User: The target is an ArsR-family bacterial regulatory protein from Clostridium, and the binder is an 86-residue minibinder.

Target sequence: MMKNNNIHENTECKKNIDEIFDSELFKVLAEPIRCELIKYLAINGPSDISTISENFTQDRSVISRHLSQMHRLNILNKKKEARRIIYDLNAKDFLAKFEFVVDKIRLLINDCDS

Starting binder: DDDDDDDDDDDDEFFASLTPDEIVRMFKNEREAALFMTLVMRALIRKNASLRLIEEAFEVLRALLNGDYKGSAKKLLKIIRKILKQ

Predicted complex (target, then binder):
Amino acid sequence: MMKNNNIHENTECKKNIDEIFDSELFKVLAEPIRCELIKYLAINGPSDISTISENFTQDRSVISRHLSQMHRLNILNKKKEARRIIYDLNAKDFLAKFEFVVDKIRLLINDCDS
Amino acid sequence: DDDDDDDDDDDDEFFASLTPDEIVRMFKNEREAALFMTLVMRALIRKNASLRLIEEAFEVLRALLNGDYKGSAKKLLKIIRKILKQ
Repeated sequence: MMKNNNIHENTECKKNIDEIFDSELFKVLAEPIRCELIKYLAINGPSDISTISENFTQDRSVISRHLSQMHRLNILNKKKEARRIIYDLNAKDFLAKFEFVVDKIRLLINDCDS
Repeated sequence: DDDDDDDDDDDDEFFASLTPDEIVRMFKNEREAALFMTLVMRALIRKNASLRLIEEAFEVLRALLNGDYKGSAKKLLKIIRKILKQ
């Protein structure tokens, strides 16, 4: 019995596109506070948690949790400097994640349109 | 009283003020490119953009990242206006 490849229905193609939008990059950017933290670090450069928190209305613990989660995803760099924890945008890895997603979307859209 | 309300409307105002030359300048700096990409991706998500519009935006953004500036910044501004218009 032959597996149903659904070439003409594009069911596999639609499923792959949905998986791109479920990617870590899109999920991160769907949270407004994370976008604002990325903006802050892109503009202001490496910053400690206290300085960052002074510019946000959310509690320090909320800010710290988002920064830590983005660091685990390699979107931010984290560095200890004396007693301060310094976060900075990992622009290189962020742009690399974007380029990977772009390549995948392009291939999948071309397959879906054929 | 809503002066700290800074995500959606501030992004739209930022995009409205940009020129093609400013976009090119931003893409010559990794940090500014990452900022701009973040704002564009956020707009695409907020406006629930179609896959075709996302692909158009991403291809022009990739061209800018790779240093292909000729015409790409103007194309990107047209795409951004489509995104914000819905």

What is the site like?

Advisor: It is mostly helical, with hydrophobic target residues such as F26, L29, F94 and F98 bordered by charged ones. The binder meets it mainly through helices 3 and 4. All structures and outcomes here are computed, and none is measured in an assay.

User: Binder E30 rests on target L95, and N66 grazes target E99. What do E30->P and N66->R do?

Advisor: Predicted affinity is about level, so neither is kept. P30 only brushes target A91 and L95, while R66 forms a salt bridge with E99, for no net gain.

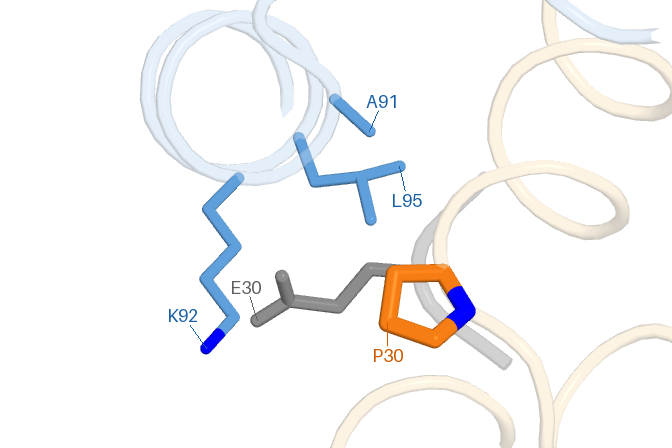
E30->P near target A91, K92 and L95, with the old side chain gray, the new one orange and target residues blue. Only one of the repeated predictions is pictured each time, with dashes for its possible hydrogen bonds; the discussion ignores those that don't recur across predictions.

User: What about R42->N with L53->Q? R42 touches target C35 and pairs with E36 but sits near the positive K39. L53 has no lasting contact.

Advisor: The mutant is expected to be a stronger binder and becomes the parent sequence. N42 keeps C35 and hydrogen-bonds to the target's L29 backbone, while Q53 stays clear. A neutral amide may suit these mixed charges, though neither edit is tested alone.

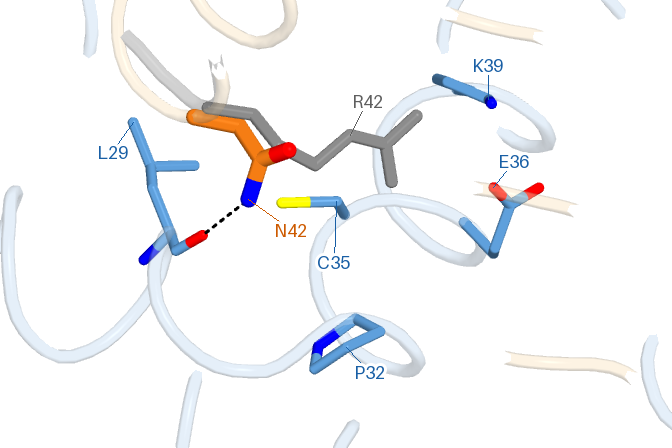
R42->N with target L29, P32, C35, E36 and K39.

User: And D4->G with D11->N? Loop residue D4 touches target P32, while D11 in helix 1 pairs with K39 and lies near the negative E36.

Advisor: Predicted affinity hardly moves, and the parent sequence stays. G4 loses its contact, and N11 hydrogen-bonds to target K39. Giving up both an attraction and a repulsion may cancel out.

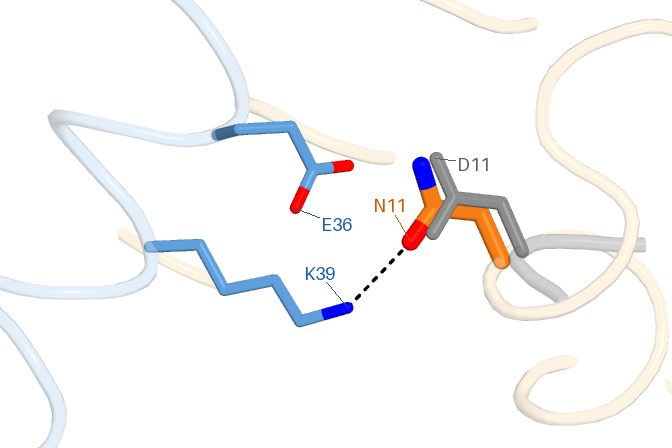
D11->N beside target E36 and K39.

User: D7 also lies near target E36, and L61 leans on F98. How do D7->A and L61->M fare?

Advisor: Predicted affinity rises sharply, making this the parent sequence. A7 just skims target E36, M61 stays on F98, and binder M37 gains F94. Relieved repulsion, a more adaptable side chain at 61, or both could be responsible.

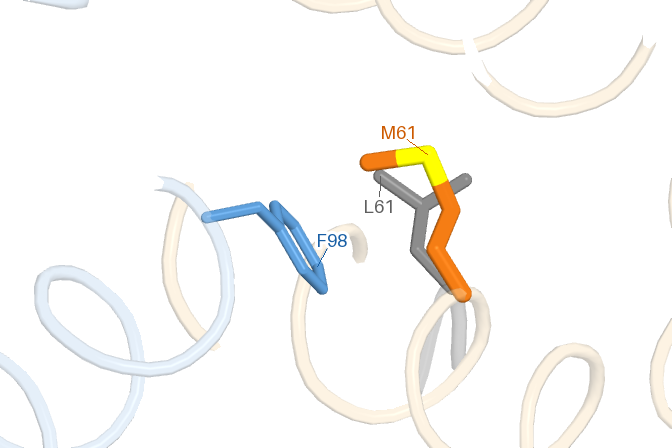
L61->M against target F98.

User: What happens with F58->E and E59->Q? F58 nestles among target F26, F98, V101, V102 and I105, and E59 pairs with R106.

Advisor: The pair is computed to be strongly unfavorable and is dropped. E58 retains only target V102, and Q59 loses the salt bridge. A charge in this hydrophobic pocket is probably costly, though the lost bridge may contribute.

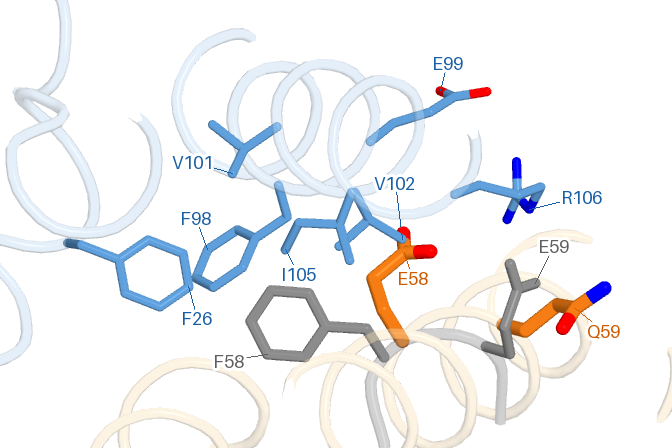
F58->E and E59->Q with target F26, F98, V102, I105, R106 and neighbors.

User: Consider R31->S with R62->Q. R31 hydrogen-bonds to the target's L41 backbone and pairs with D88. R62 lies on V102, pairs with E99 and D103, and is near R106.

Advisor: This mutant is far less likely to bind, by the model, and is discarded. It has no reliable placement, so new contacts are unknown. Losing salt bridges on both helices together may be too much.

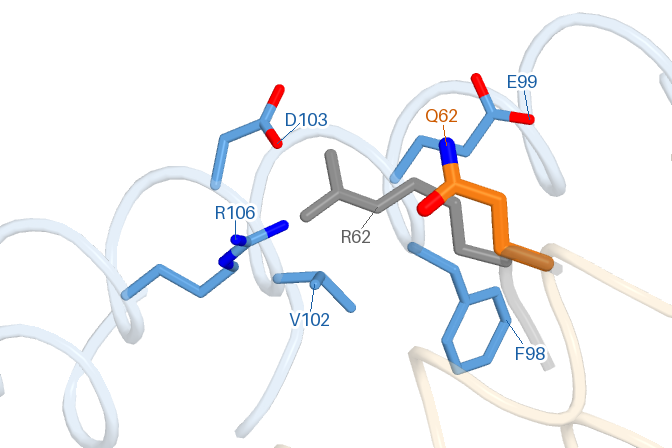
R62->Q near target F98, E99, V102, D103 and R106.

User: How about M41->Q with F58->W? M41 touches target L25, F26 and L29, and F58 fills the pocket around F98 and V102.

Advisor: Predicted affinity is much lower, so the parent sequence stands. W58 keeps the pocket contacts, but Q41 holds only target L29. A polar amide likely suits that greasy patch poorly, and tryptophan's bulk may add strain.

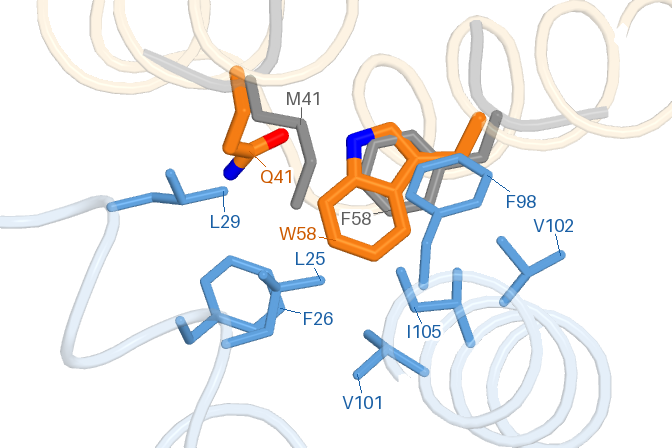
M41->Q and F58->W with target L25, F26, L29, F98 and neighbors.

User: I54 contacts target F21, and E55 lies along I105 and I109. What of I54->L and E55->K?

Advisor: A weaker binder is expected, and both edits are left behind. L54 adds target F26, K55 keeps both isoleucines, and binder D11 loses its bridge to K39. The contacts explain little, though lysine may be unwelcome near target R106.

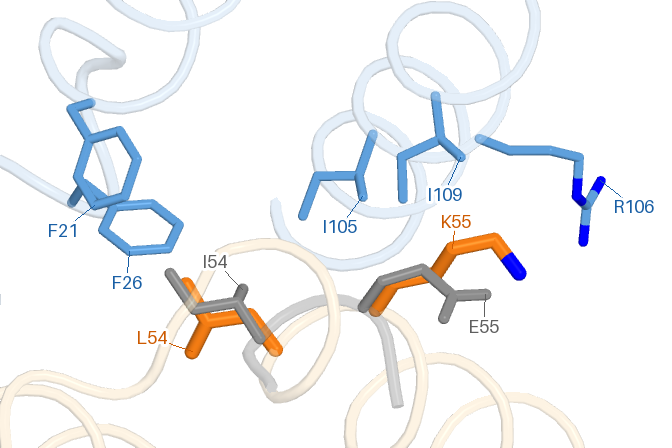
I54->L and E55->K with target F21, F26, I105, R106 and I109.

User: What do M37->I and F58->M give? M37 touches target F94, L95 and F98, while F58 occupies its hydrophobic pocket.

Advisor: Predicted affinity is higher, and the parent sequence takes both edits. I37 keeps target F94 and F98, and M58 keeps the ring's partners. Binder M41 gains F98 and E59 gains V102, so the helices may settle more snugly, through either edit.

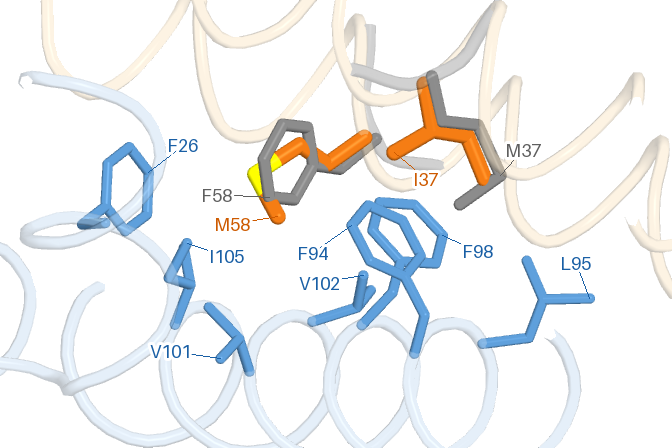
M37->I and F58->M with target F26, F94, F98, V102 and neighbors.

User: And E30->P with R31->N? E30 now pairs with target K92 besides touching L95, and R31 holds D88 and the L41 backbone.

Advisor: The mutant is about as likely to bind, by the model, and is not adopted. P30 grazes target A91 and L95, and N31 rests on A42. Both salt bridges seem dispensable here, which casts suspicion on R62->Q in the earlier mutant, although serine at 31 could behave differently from asparagine.

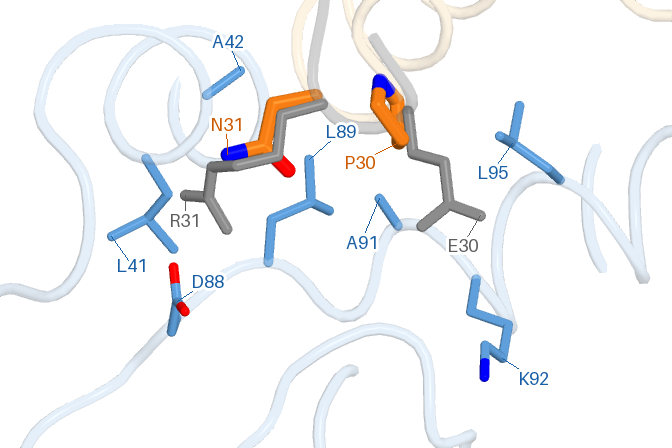
E30->P and R31->N with target L41, A42, D88, K92, L95 and neighbors.

User: A34 sits against target F94, and L65 against L95 and F98. What follows from A34->R and L65->M?

Advisor: Predicted affinity falls steeply, and neither edit is retained. No dependable bound arrangement emerges. Arginine probably cannot fit where alanine meets the target, but L65->M may share the blame.

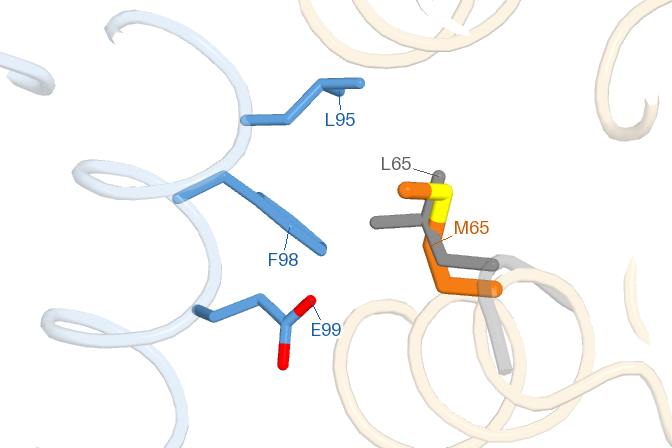
L65->M, laid onto the parent sequence's pose, near target L95, F98 and E99.

User: What about L35->M with E55->D? L35 touches target K39, and E55 touches I105 and I109.

Advisor: The pair is computed to be roughly neutral, leaving the parent sequence unchanged. M35 adds target A42 and I43, and D55 adds a salt bridge to R106. Binder D11 and M41 lose contacts, perhaps offsetting those gains.

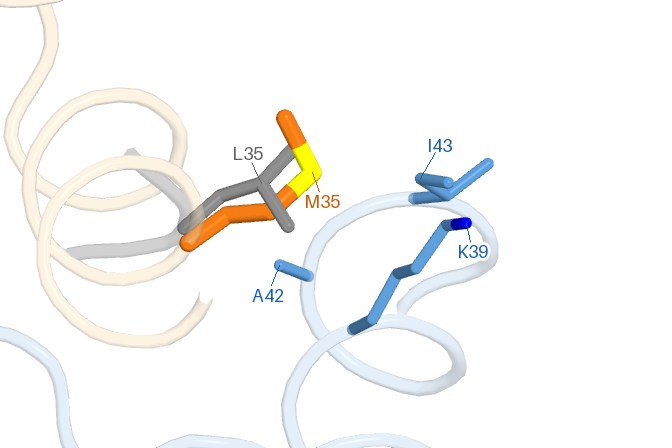
L35->M with target K39, A42 and I43.

User: How do A34->N and E59->N do? A34 meets target F94, while E59 touches V102 and pairs with R106.

Advisor: This is expected to be a much weaker binder and is set aside. Its position on the target is uncertain. Both mutants that enlarge A34 fare badly, suggesting tight space, but so do both that remove E59's charge.

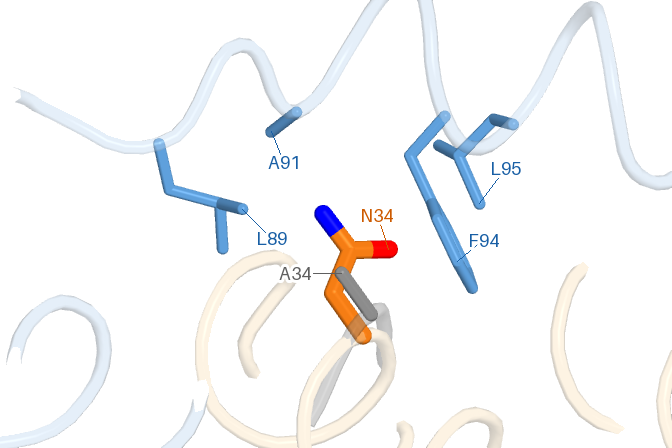
A34->N near target L89, A91, F94 and L95.

User: Take R31->L with I37->F. R31 engages target D88 and the L41 backbone, and I37 touches F94 and F98.

Advisor: Predicted affinity drops a long way, so the parent sequence remains. L31 rests on target A42 and L89, and F37 adds L29, while binder D11 and E30 lose salt bridges and M41 loses L25. Since N31 is tolerated, losing arginine seems insufficient as a cause. The ring may crowd the interface, or leucine may suit this polar spot poorly.

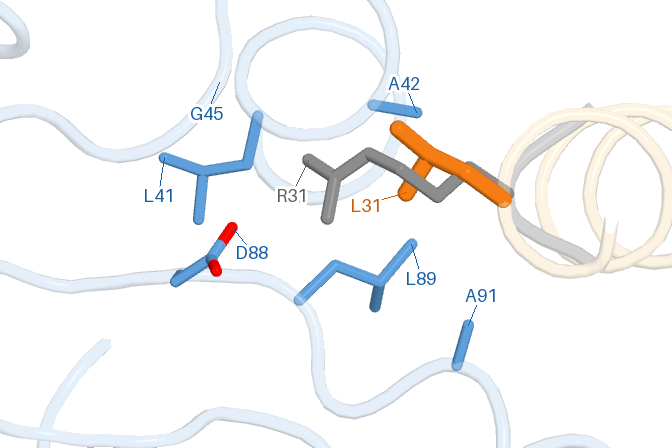
R31->L with target L41, A42, D88, L89 and neighbors.

User: M41 spans target L25, F26, L29 and F98, and E55 lies on I105 and I109. What do M41->W and E55->Q do?

Advisor: They are computed to be unfavorable and are not carried forward. Q55 keeps its contacts, but W41 reaches only target F21 and F26. Binder T38 and I45 also lose contacts, as though the large ring displaces helix 3. The lost charge at 55 could matter too.

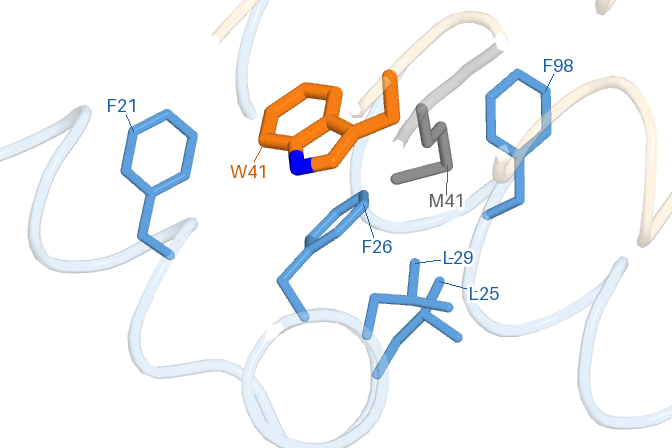
M41->W with target F21, L25, F26, L29 and F98.

User: And E30->D with I45->V? E30 engages target K92 and L95, and I45 touches F26, L29 and A30.

Advisor: Predicted affinity is essentially unchanged, and the parent sequence holds. D30 keeps target L95 without the salt bridge, and V45 trades L29 for F21. Both positions apparently tolerate slight shortening.

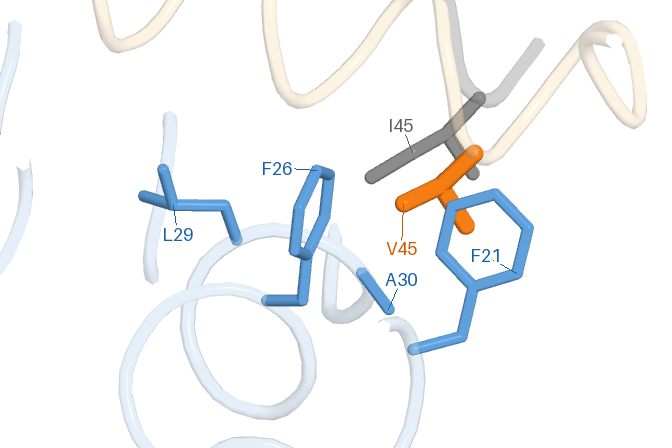
I45->V with target F21, F26, L29 and A30.

User: Which design is best overall, and what does this target want?

Advisor: The best carries D7->A, M37->I, R42->N, L53->Q, F58->M and L61->M. Its predicted affinity is far higher than the starting binder's, and its interface is modelled with confidence.

Final binder: DDDDDDADDDDDEFFASLTPDEIVRMFKNEREAALFITLVMNALIRKNASLRQIEEAMEVMRALLNGDYKGSAKKLLKIIRKILKQ

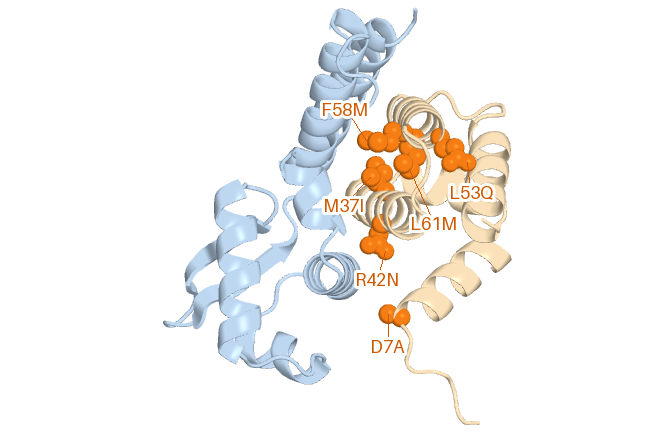
The whole final complex, with the target pale blue, the binder pale orange and side chains that differ from the start as orange spheres.

The predictions favor a core of medium-sized hydrophobic side chains: binder I37, M41, I45, M58, M61 and L65, covering the target surface around F26, L29, F94 and F98. Beside it they favor a small residue at 34, against target F94.

At the rim, the favored design has neutral residues at binder 7 and 42, near target E36, with N42 bonding to the L29 backbone. It keeps E59 opposite target R106 and R62 opposite D103. Binder positions 30, 35 and 45 accept some variation.

The predictions argue against charged or polar residues at binder 41 and 58, large rings at 37 and 41, tryptophan at 58, a larger residue at 34, and possibly lysine at 55. Because every mutant pairs its edits, each preference remains an inference.